Designing a minibinder for a KIB1-4 beta-propeller protein

How should a small protein cover a surface that mixes charged side chains, nonpolar ones and exposed backbone? Burying nonpolar atoms is usually favorable, but each polar group taken out of water needs a new partner. That is the problem posed by this site on a KIB1-4 beta-propeller domain-containing protein from Brassicaceae.

Target sequence: MAMLLSRLRLGKPVFVRSSLLHSNALSNSLLQNPPYHVFTADPSGPRYPDLGKLIIFEANGYDSTHLEKKVPMELVDGKARVTIGSSHGWVATLKDDGIVRLQDDLNLVASDTDPKRIPLPPLVTLPHCQTKVVTNVAMSSSSPEDEDCVVALKFLGPQLSLCRPAQRNSEWTNIRIENPCFYSSPVMFSKKDGTFRILGSGGHLIGSWDLHKHKNKPKIQRLRFKNLPELTKTKRELLHSCCTSQHLVESTTTNETFLVKWYRKDTSNGVVKMKTRAVMVFKLYEEGKAVYTQDIGDLCIFLSKSEPFCVTASSFPGMCPNEVHTLDVDEHALVDLSDSSIISGICTFGSPYYFPPPKIDS

Starting minibinder, 79 residues: MTKEERKEFIEYILEYLREQYKDEINKDKLKISVSKLPNNKLYVVYDFRKLGITSDEQLVEVMDILDDGYDKWVKKQAQ

Co-folded model of the target and the binder:
């Protein structure tokens, strides 16, 4: 019956299925494609040198899946360096024309022949800010075509910019962030609260920006960490030697919010190759209480340069619960929270984004 | 990648780990998956869960050794 799910994590052969994307219409009503990331695209040959057949890794397997879907090579080739973030299966690009676009080219259910590429309004740089280096992209809903969708661009430094791309005469609402602790941190959208949130560097504060007025001061929540594990001096020193990032992720199905600390260490002198050494997860409660946990139940959290997301593992055959999946430019890792064990994949990823399950027309 | 190439890689990495890491762990329980993709790059997945590692320090040491072994294998194949 469902007894096979527990055995897929033991390195047993994983059958490469024909993609669930090739399923008939009945399958669309019963199954979702799992979260995935892009390994590369296989060039289509000299006749169409700018296109390639997409090659992905699905989160519930170890083997690549080769798709017939053709995508622009520039979106998967790290040398082109046109992508600046991702959210809800949309990739943000910035090219020489200076226009940020949201593109669904890498979304598995998007058209091969008519992908959507939505230009955002021209950027405006606030005084004493910069808009050349984007930290990340976040969205209030799954499609920038939705009239109520708000797109956020977070820039390195004090500028946060919001727009509604689907509205007539869309323009940026540009916000200057006063507290420097938010300057290098990514933004995410909280559906629970209807706000954009930014963690302070170090993970001790959450700033929340309301969508209604472009001049609102953020609400600030100080975090109080509870149930912290006892660390030996050696372990504490190890974690302090790591590059640490902090991520907010929200589960709408369980109405939970997590703070994840991701510890990575350079393994090469003079050549940056970051490896995951630890992940710590904190469940957030009211009044800023953040409780360390090794148990997130039937959830899997996904961290990359995309806006963080999580899924219910039992919704996807072969996916094990209670895990954090991480993707960096040189590493794919999977951390079992119950015992802190790690599965690590080593590869160079030109498109280091996790994509949530594709949205199927409903 | 041929079955022989995969076997050689896996045996090389396991032997490298045995040589470089002297502490008592279940080294024979390391699961290794390796694929050669269309661009001839290797994608390697290590599953550490059965090794009997009891500390984060041990895990970091093992990961560093495996990274070093991988780098040496790649250099050896380029010669």
């Amino acid at each position: 019956m469902a007894m096979l799910l527990s055995r897929l994590r033991l390195g047993k052969p994983v059958f490469v299925r024909s993609s669930l994307l090739h399923s008939n219409a009945l399958s669309n009503s019963l199954l979702q494609n799992p979260p995935y990331h892009v390994f590369t695209a296989d060039p289509s040959g000299p006749r169409y040198p700018d296109l390639g057949k997409l090659i992905i890794f699905e989160a519930n397997g170890y083997d690549s899946t080769h798709l017939e879907k053709k995508v622009p090579m520039e979106l998967v080739d790290g040398k082109a360096r046109v992508t600046i973030g991702s959210s809800h299966g949309w990739v943000a690009t910035l090219k020489d024309d200076g226009i940020v676009r949201l593109q669904d080219d890498l979304n598995l259910v998007a058209s091969d022949t008519d992908p959507k590429r939505i230009p955002l309004p021209p950027l405006v740089t606030l005084p004493h800010c910069q808009t050349k280096v984007v930290t990340n992209v976040a969205m209030s809903s799954s499609s920038p075509e939705d009239e109520d969708c708000v797109v956020a661009l977070k820039f390195l430094g004090p500028q946060l910019s919001l727009c509604r791309p689907a509205q007539r005469n869309s323009e940026w609402t540009n916000i200057r962030i006063e507290n420097p602790c938010f300057y290098s941190s990514p933004v995410m959208f909280s559906k629970k609260d209807g706000t954009f949130r930014i963690l302070g560097s170090g993970g001790h504060l959450i700033g929340s920006w309301d969508l209604h007025k472009h001049k609102n001061k953020p609400k600030i929540q100080r975090l109080r960490f509870k149930n912290l594990p006892e660390l030996t001096k050696t372990k504490r020193e190890l974690l302090h030697s790591c590059c640490t990032s902090q991520h907010l992720v929200e589960s709408t199905t369980t109405n939970e919010t997590f703070l994840v600390k991701w510890y990575r260490k350079d393994t090469s002198n003079g050549v940056v190759k970051m490896k995951t050494r630890a992940v710590m997860v904190f469940k957030l409660y009211e009044e800023g209480k953040a409780v360390y946990t090794q148990d997130i139940g039937d959830l899997c959290i996904f961290l990359s340069k995309s806006e963080p997301f999580c899924v219910t593992a039992s919704s996807f055959p072969g996916m094990c619960p209670n895990e954090v999946h991480t993707l960096d430019v040189d590493e794919h890792a999977l951390v079992d929270l119950s015992d802190s064990s790690i599965i690590s994949g080593i590869c160079t990823f030109g498109s280091p984004y996790y994509f949530p399950p594709p949205k199927i027309d409903s | 990648m041929t079955k022989e190439e995969r076997k050689e890689f896996i045996e090389y990495i396991l032997e490298y780990l045995r040589e470089q890491y002297k502490d008592e762990i279940n080294k024979d329980k390391l699961k290794i998956s390796v694929s050669k993709l269309p661009n001839n790059k290797l994608y390697v997945v290590y599953d550490f869960r059965k090794l009997g590692i009891t500390s984060d320090e041990q895990l970091v040491e093992v990961m560093d050794i495996l990274d070093d072994g991988y780098d040496k294998w790649v250099k050896k194949q380029a010669q």

None of these binders has been made or assayed; all structures and binding effects are computed. Each mutant is compared with the parent sequence, meaning the best design so far.

What does D64W do in the binder's second helix?

Prediction: The mutant ranks worse. D64 forms a salt bridge with target R277, which neutral, bulky tryptophan cannot keep. Losing that pairing is a plausible cause, though the mutant's placement is uncertain.

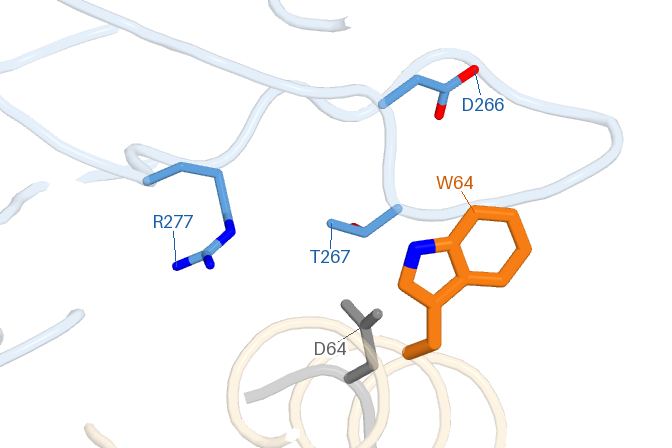
D64W is shown with the old side chain gray, the new one orange, and target D266, T267 and R277 blue. In every panel, a dashed line is a polar contact in that particular model; the text counts only contacts that most of the models share.

How does D47E, in the binder's second strand, fare?

Prediction: Predicted affinity falls. D47 only grazes target I343, and glutamate keeps its charge while adding a methylene. No reliable complex emerges, and that faint contact does not explain the loss.

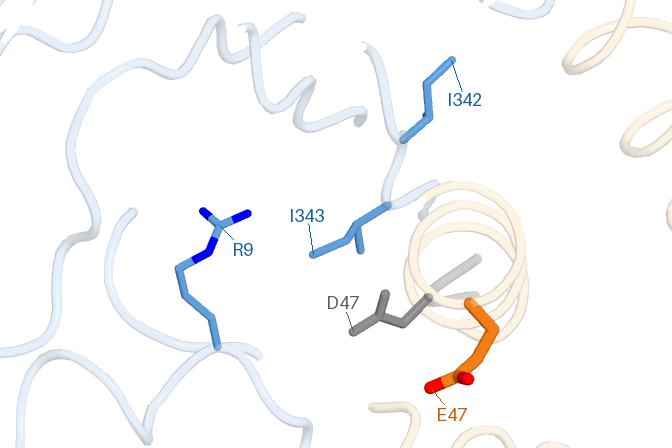
D47E is overlaid on the parent's pose beside target R9, I342 and I343.

What about D47S at the same position?

Prediction: This is a poorer predicted binder. Serine puts a small, neutral group where aspartate brushes target I343, and the docking is again uncertain. Aspartate's length and charge may both matter.

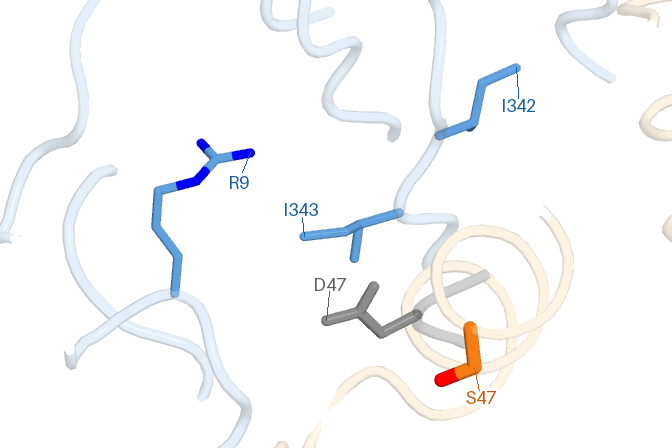
D47S is overlaid on the parent's pose near target R9, I342 and I343.

What follows from P38S in the binder's first strand?

Prediction: The mutation is predicted to be deleterious. P38 rests against target D42, I55 and H66, whereas the serine mutant has no dependable placement. Proline's rigid, nonpolar ring may supply a fit that serine cannot.

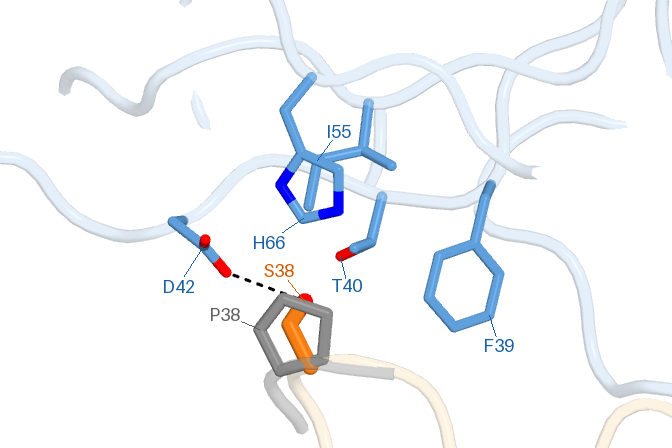
P38S appears with target F39, T40, D42, I55 and H66.

How does D56F, in the second helix, compare?

Prediction: Predicted affinity rises sharply, and this mutant becomes the parent sequence. D56 lies against target K235 and forms a salt bridge with it. Phenylalanine gives up the bridge, keeps the packing and also reaches target L238, L239 and A278. Covering this nonpolar patch appears to be worth more than the charge pair.

Elsewhere, binder Y43, E57 and M63 gain packing against target H332, L238 and I342, respectively, while binder P38 leaves target H66.

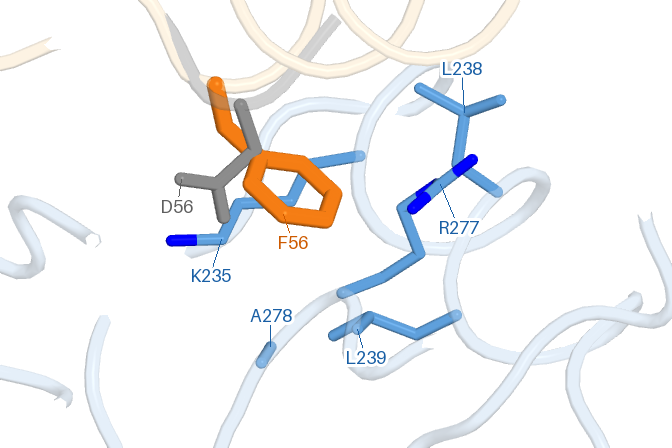
D56F is shown among target K235, L238, L239, R277 and A278.

What happens when F56W enlarges that ring?

Prediction: The mutant ranks far worse. Tryptophan retains phenylalanine's partners and adds packing with target R277 and a hydrogen bond to its backbone. These contacts do not explain the drop, though the larger ring may fit less comfortably.

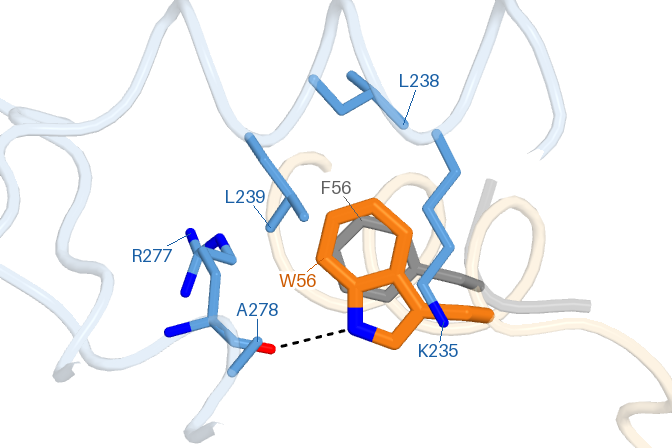
F56W is drawn with target K235, L238, L239, R277 and A278.

What is the effect of Y46K in the second strand?

Prediction: The mutant is predicted to bind far worse. Y46 makes a backbone hydrogen bond with target S344 and lays its ring against target I346; the lysine mutant cannot be placed with confidence. A flexible, charged chain probably supports this strand pairing less well than an aromatic ring.

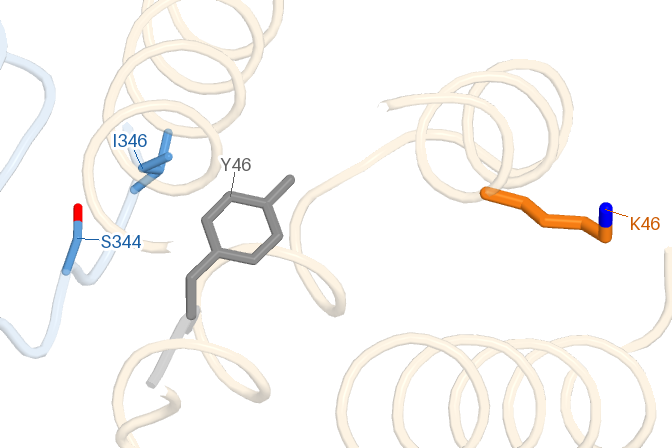
Y46K is overlaid on the parent's pose next to target S344 and I346.

Where does V60L, in the second helix, rank?

Prediction: It ranks far worse. V60 nestles against target L238 and R277, and with leucine the binding geometry becomes uncertain. Both residues are nonpolar, so leucine's size or branching is the likely difficulty.

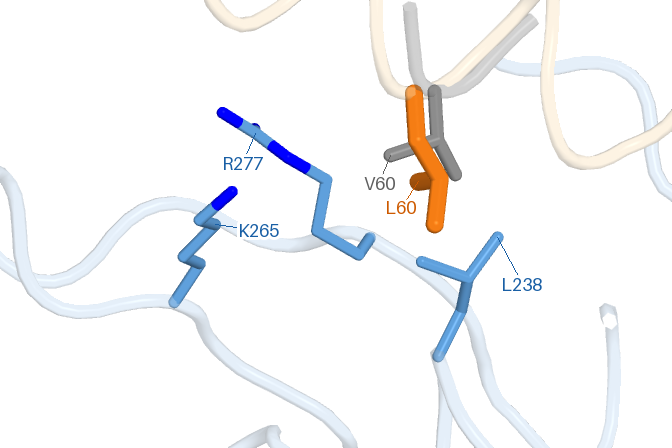
V60L appears beside target L238, K265 and R277.

What does F48L do in the loop after the second strand?

Prediction: The mutation is predicted to be beneficial, and it joins D56F in the parent sequence. F48 has both packing and a backbone hydrogen bond with target I342, which leucine only skims.

Binder K31, P38 and Y43 gain contact with target M3, T40 and F39, respectively. Meanwhile, binder L37 and Y43 leave target F57, and binder K41 leaves target F39. The local contacts do not explain the gain, which may come from this wider adjustment.

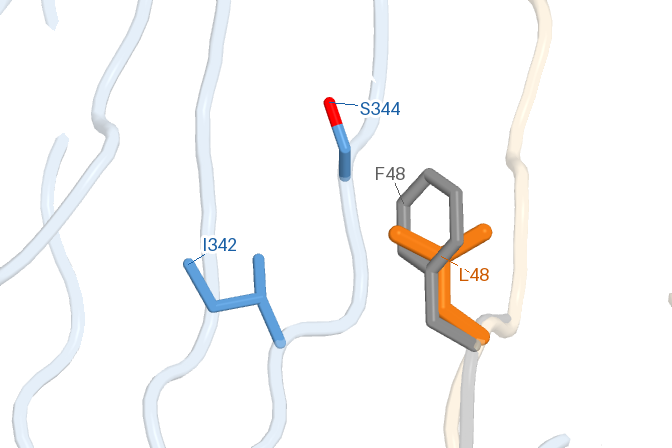
F48L is shown with target I342 and S344.

How does the combination L48F/F56D/Y70F fare?

Prediction: It is a far poorer predicted binder, with no trustworthy docking. It reverses both retained mutations, removing the ring from the patch around target L238, and takes the hydroxyl off binder Y70, a second-helix residue touching target I346. This comparison cannot apportion the blame.

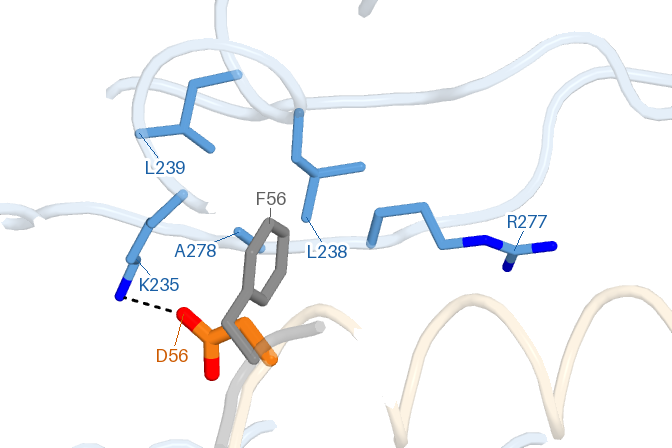
F56D, one mutation of this combination, appears with target K235, L238, L239, R277 and A278.

What comes of a positive charge in the second helix, through F56R?

Prediction: Predicted affinity falls steeply. Arginine keeps contact with target K235 and A278 and hydrogen bonds to target S340, but loses target L238, L239 and R277. The binder also shifts, undoing the more distant contact changes that accompany F48L. A new polar bond seems a poor exchange for covering the leucines.

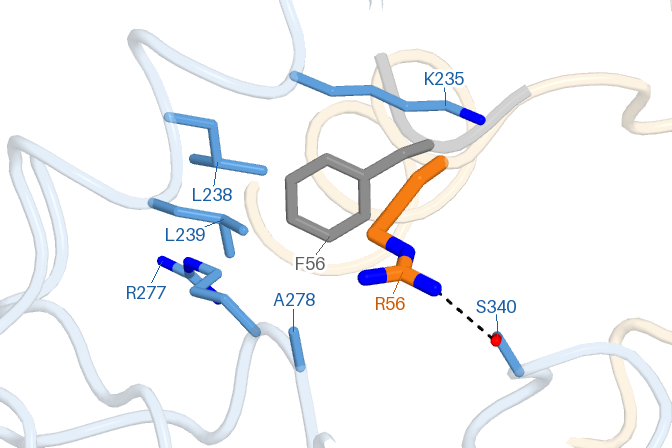
F56R is drawn among target K235, L238, L239, R277, A278 and S340.

And a negative charge, with F56D alone?

Prediction: The mutant ranks far worse. The ring that covers target L238, L239 and A278 is gone, and the complex is poorly defined. This isolates position 56 and supports the value of phenylalanine alongside binder L48.

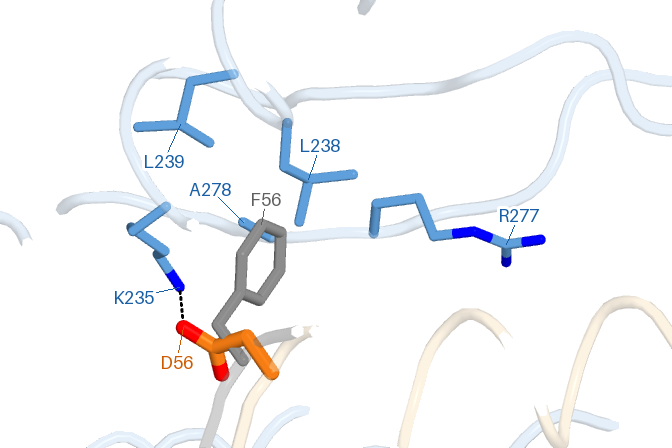
F56D is shown beside target K235, L238, L239, R277 and A278.

How does the second helix respond to L59F?

Prediction: The mutation is predicted to be strongly deleterious. Either side chain meets target I342, but binder K31, D47 and F56 lose their respective contacts with target M3, I343 and R277. The ring may nudge other residues away while finding no new partner itself.

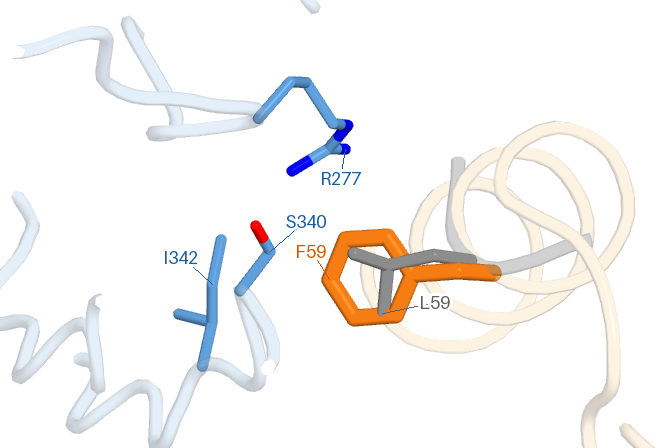
L59F appears with target R277, S340 and I342.

What does K41N/F56D/D64E do across the second strand and second helix?

Prediction: This mutant is predicted to bind far worse. N41 loses lysine's hydrogen bond to the backbone of target T348. D56 trades the nonpolar patch for a salt bridge with target K235. D64 in the parent sequence bridges to target K265 and R277, whereas E64 keeps only K265.

The binder shifts, and its K31 and E57 part from target M3 and L238, respectively. F56D is very costly alone and could account for the result, so the effects of the other two remain unresolved.

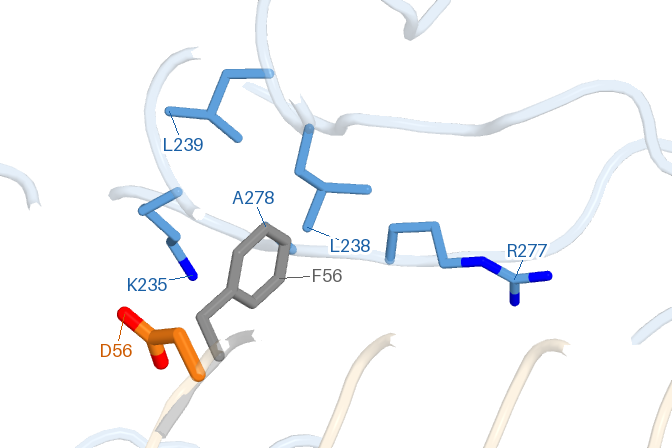
The F56D mutation of this triple mutant is drawn with target K235, L238, L239, R277 and A278.

What about K27V/S35T/Y46F, which alters a loop and the first and second strands?

Prediction: The mutant is a better predicted binder, and all three mutations enter the parent sequence. Binder position 27 has no persistent target contact before or after, while T35 gains a light touch on target D63. F46 preserves the backbone bond to target S344 and the packing against target I346, so neither needs tyrosine's hydroxyl.

Binder K31 and P38 lose contact with target M3 and T40, respectively. The contacts offer no clear reason for the gain, and no single mutation can be credited.

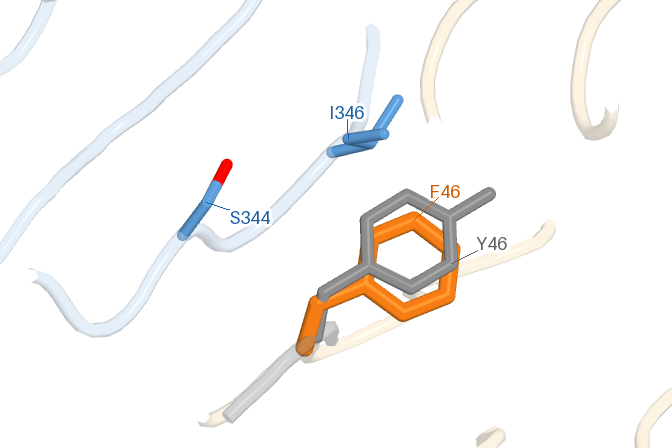
Y46F, one of the three mutations, is shown with target S344 and I346.

What does T35D do in the first strand?

Prediction: Predicted affinity falls, so T35 stays. Aspartate loses threonine's glancing contact with target D63, although binder Y43 gains packing with target C347. Repulsion between the two aspartates is a reasonable inference, since serine and threonine are both neutral.

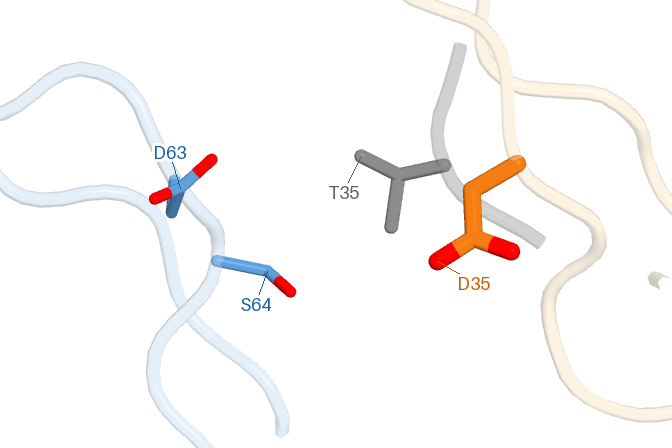
T35D appears near target D63 and S64.

The best design overall carries K27V/S35T/Y46F/F48L/D56F. It ranks far better than the start and has a confidently predicted interface.

Final sequence: MTKEERKEFIEYILEYLREQYKDEINVDKLKISVTKLPNNKLYVVFDLRKLGITSFEQLVEVMDILDDGYDKWVKKQAQ

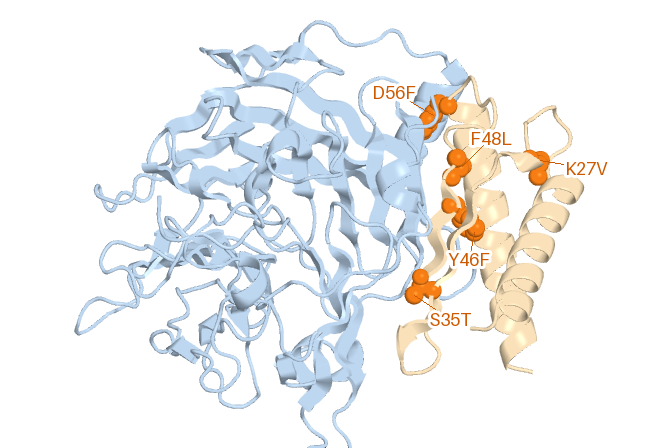
The whole final complex shows the target in pale blue and the binder in pale orange, with side chains that differ from the start as orange spheres.

The predictions favor a binder whose second helix covers the target's nonpolar patch at L238, L239 and A278. Phenylalanine at binder position 56 does far better than aspartate, arginine or tryptophan. Nearby, they favor aliphatic residues of matched size: binder V60 against target L238 and R277, and binder L59 against target I342. Acidic binder residues D64, D67 and D71 pair with the target's basic cluster of K265, K273, K275 and R277, though of these only D64 is probed by mutation.

Along the second strand, the modelled interface rests on backbone bonds from binder V44 and F46 to target I346 and S344, with an aromatic ring favored at position 46. Elsewhere in the binder, the predictions prefer proline at 38, aspartate at 47, leucine at 48 and a small neutral residue at 35. They argue against extra bulk at 56, 59 or 60, tryptophan at 64, and the charged replacements tried at 35, 46 and 56.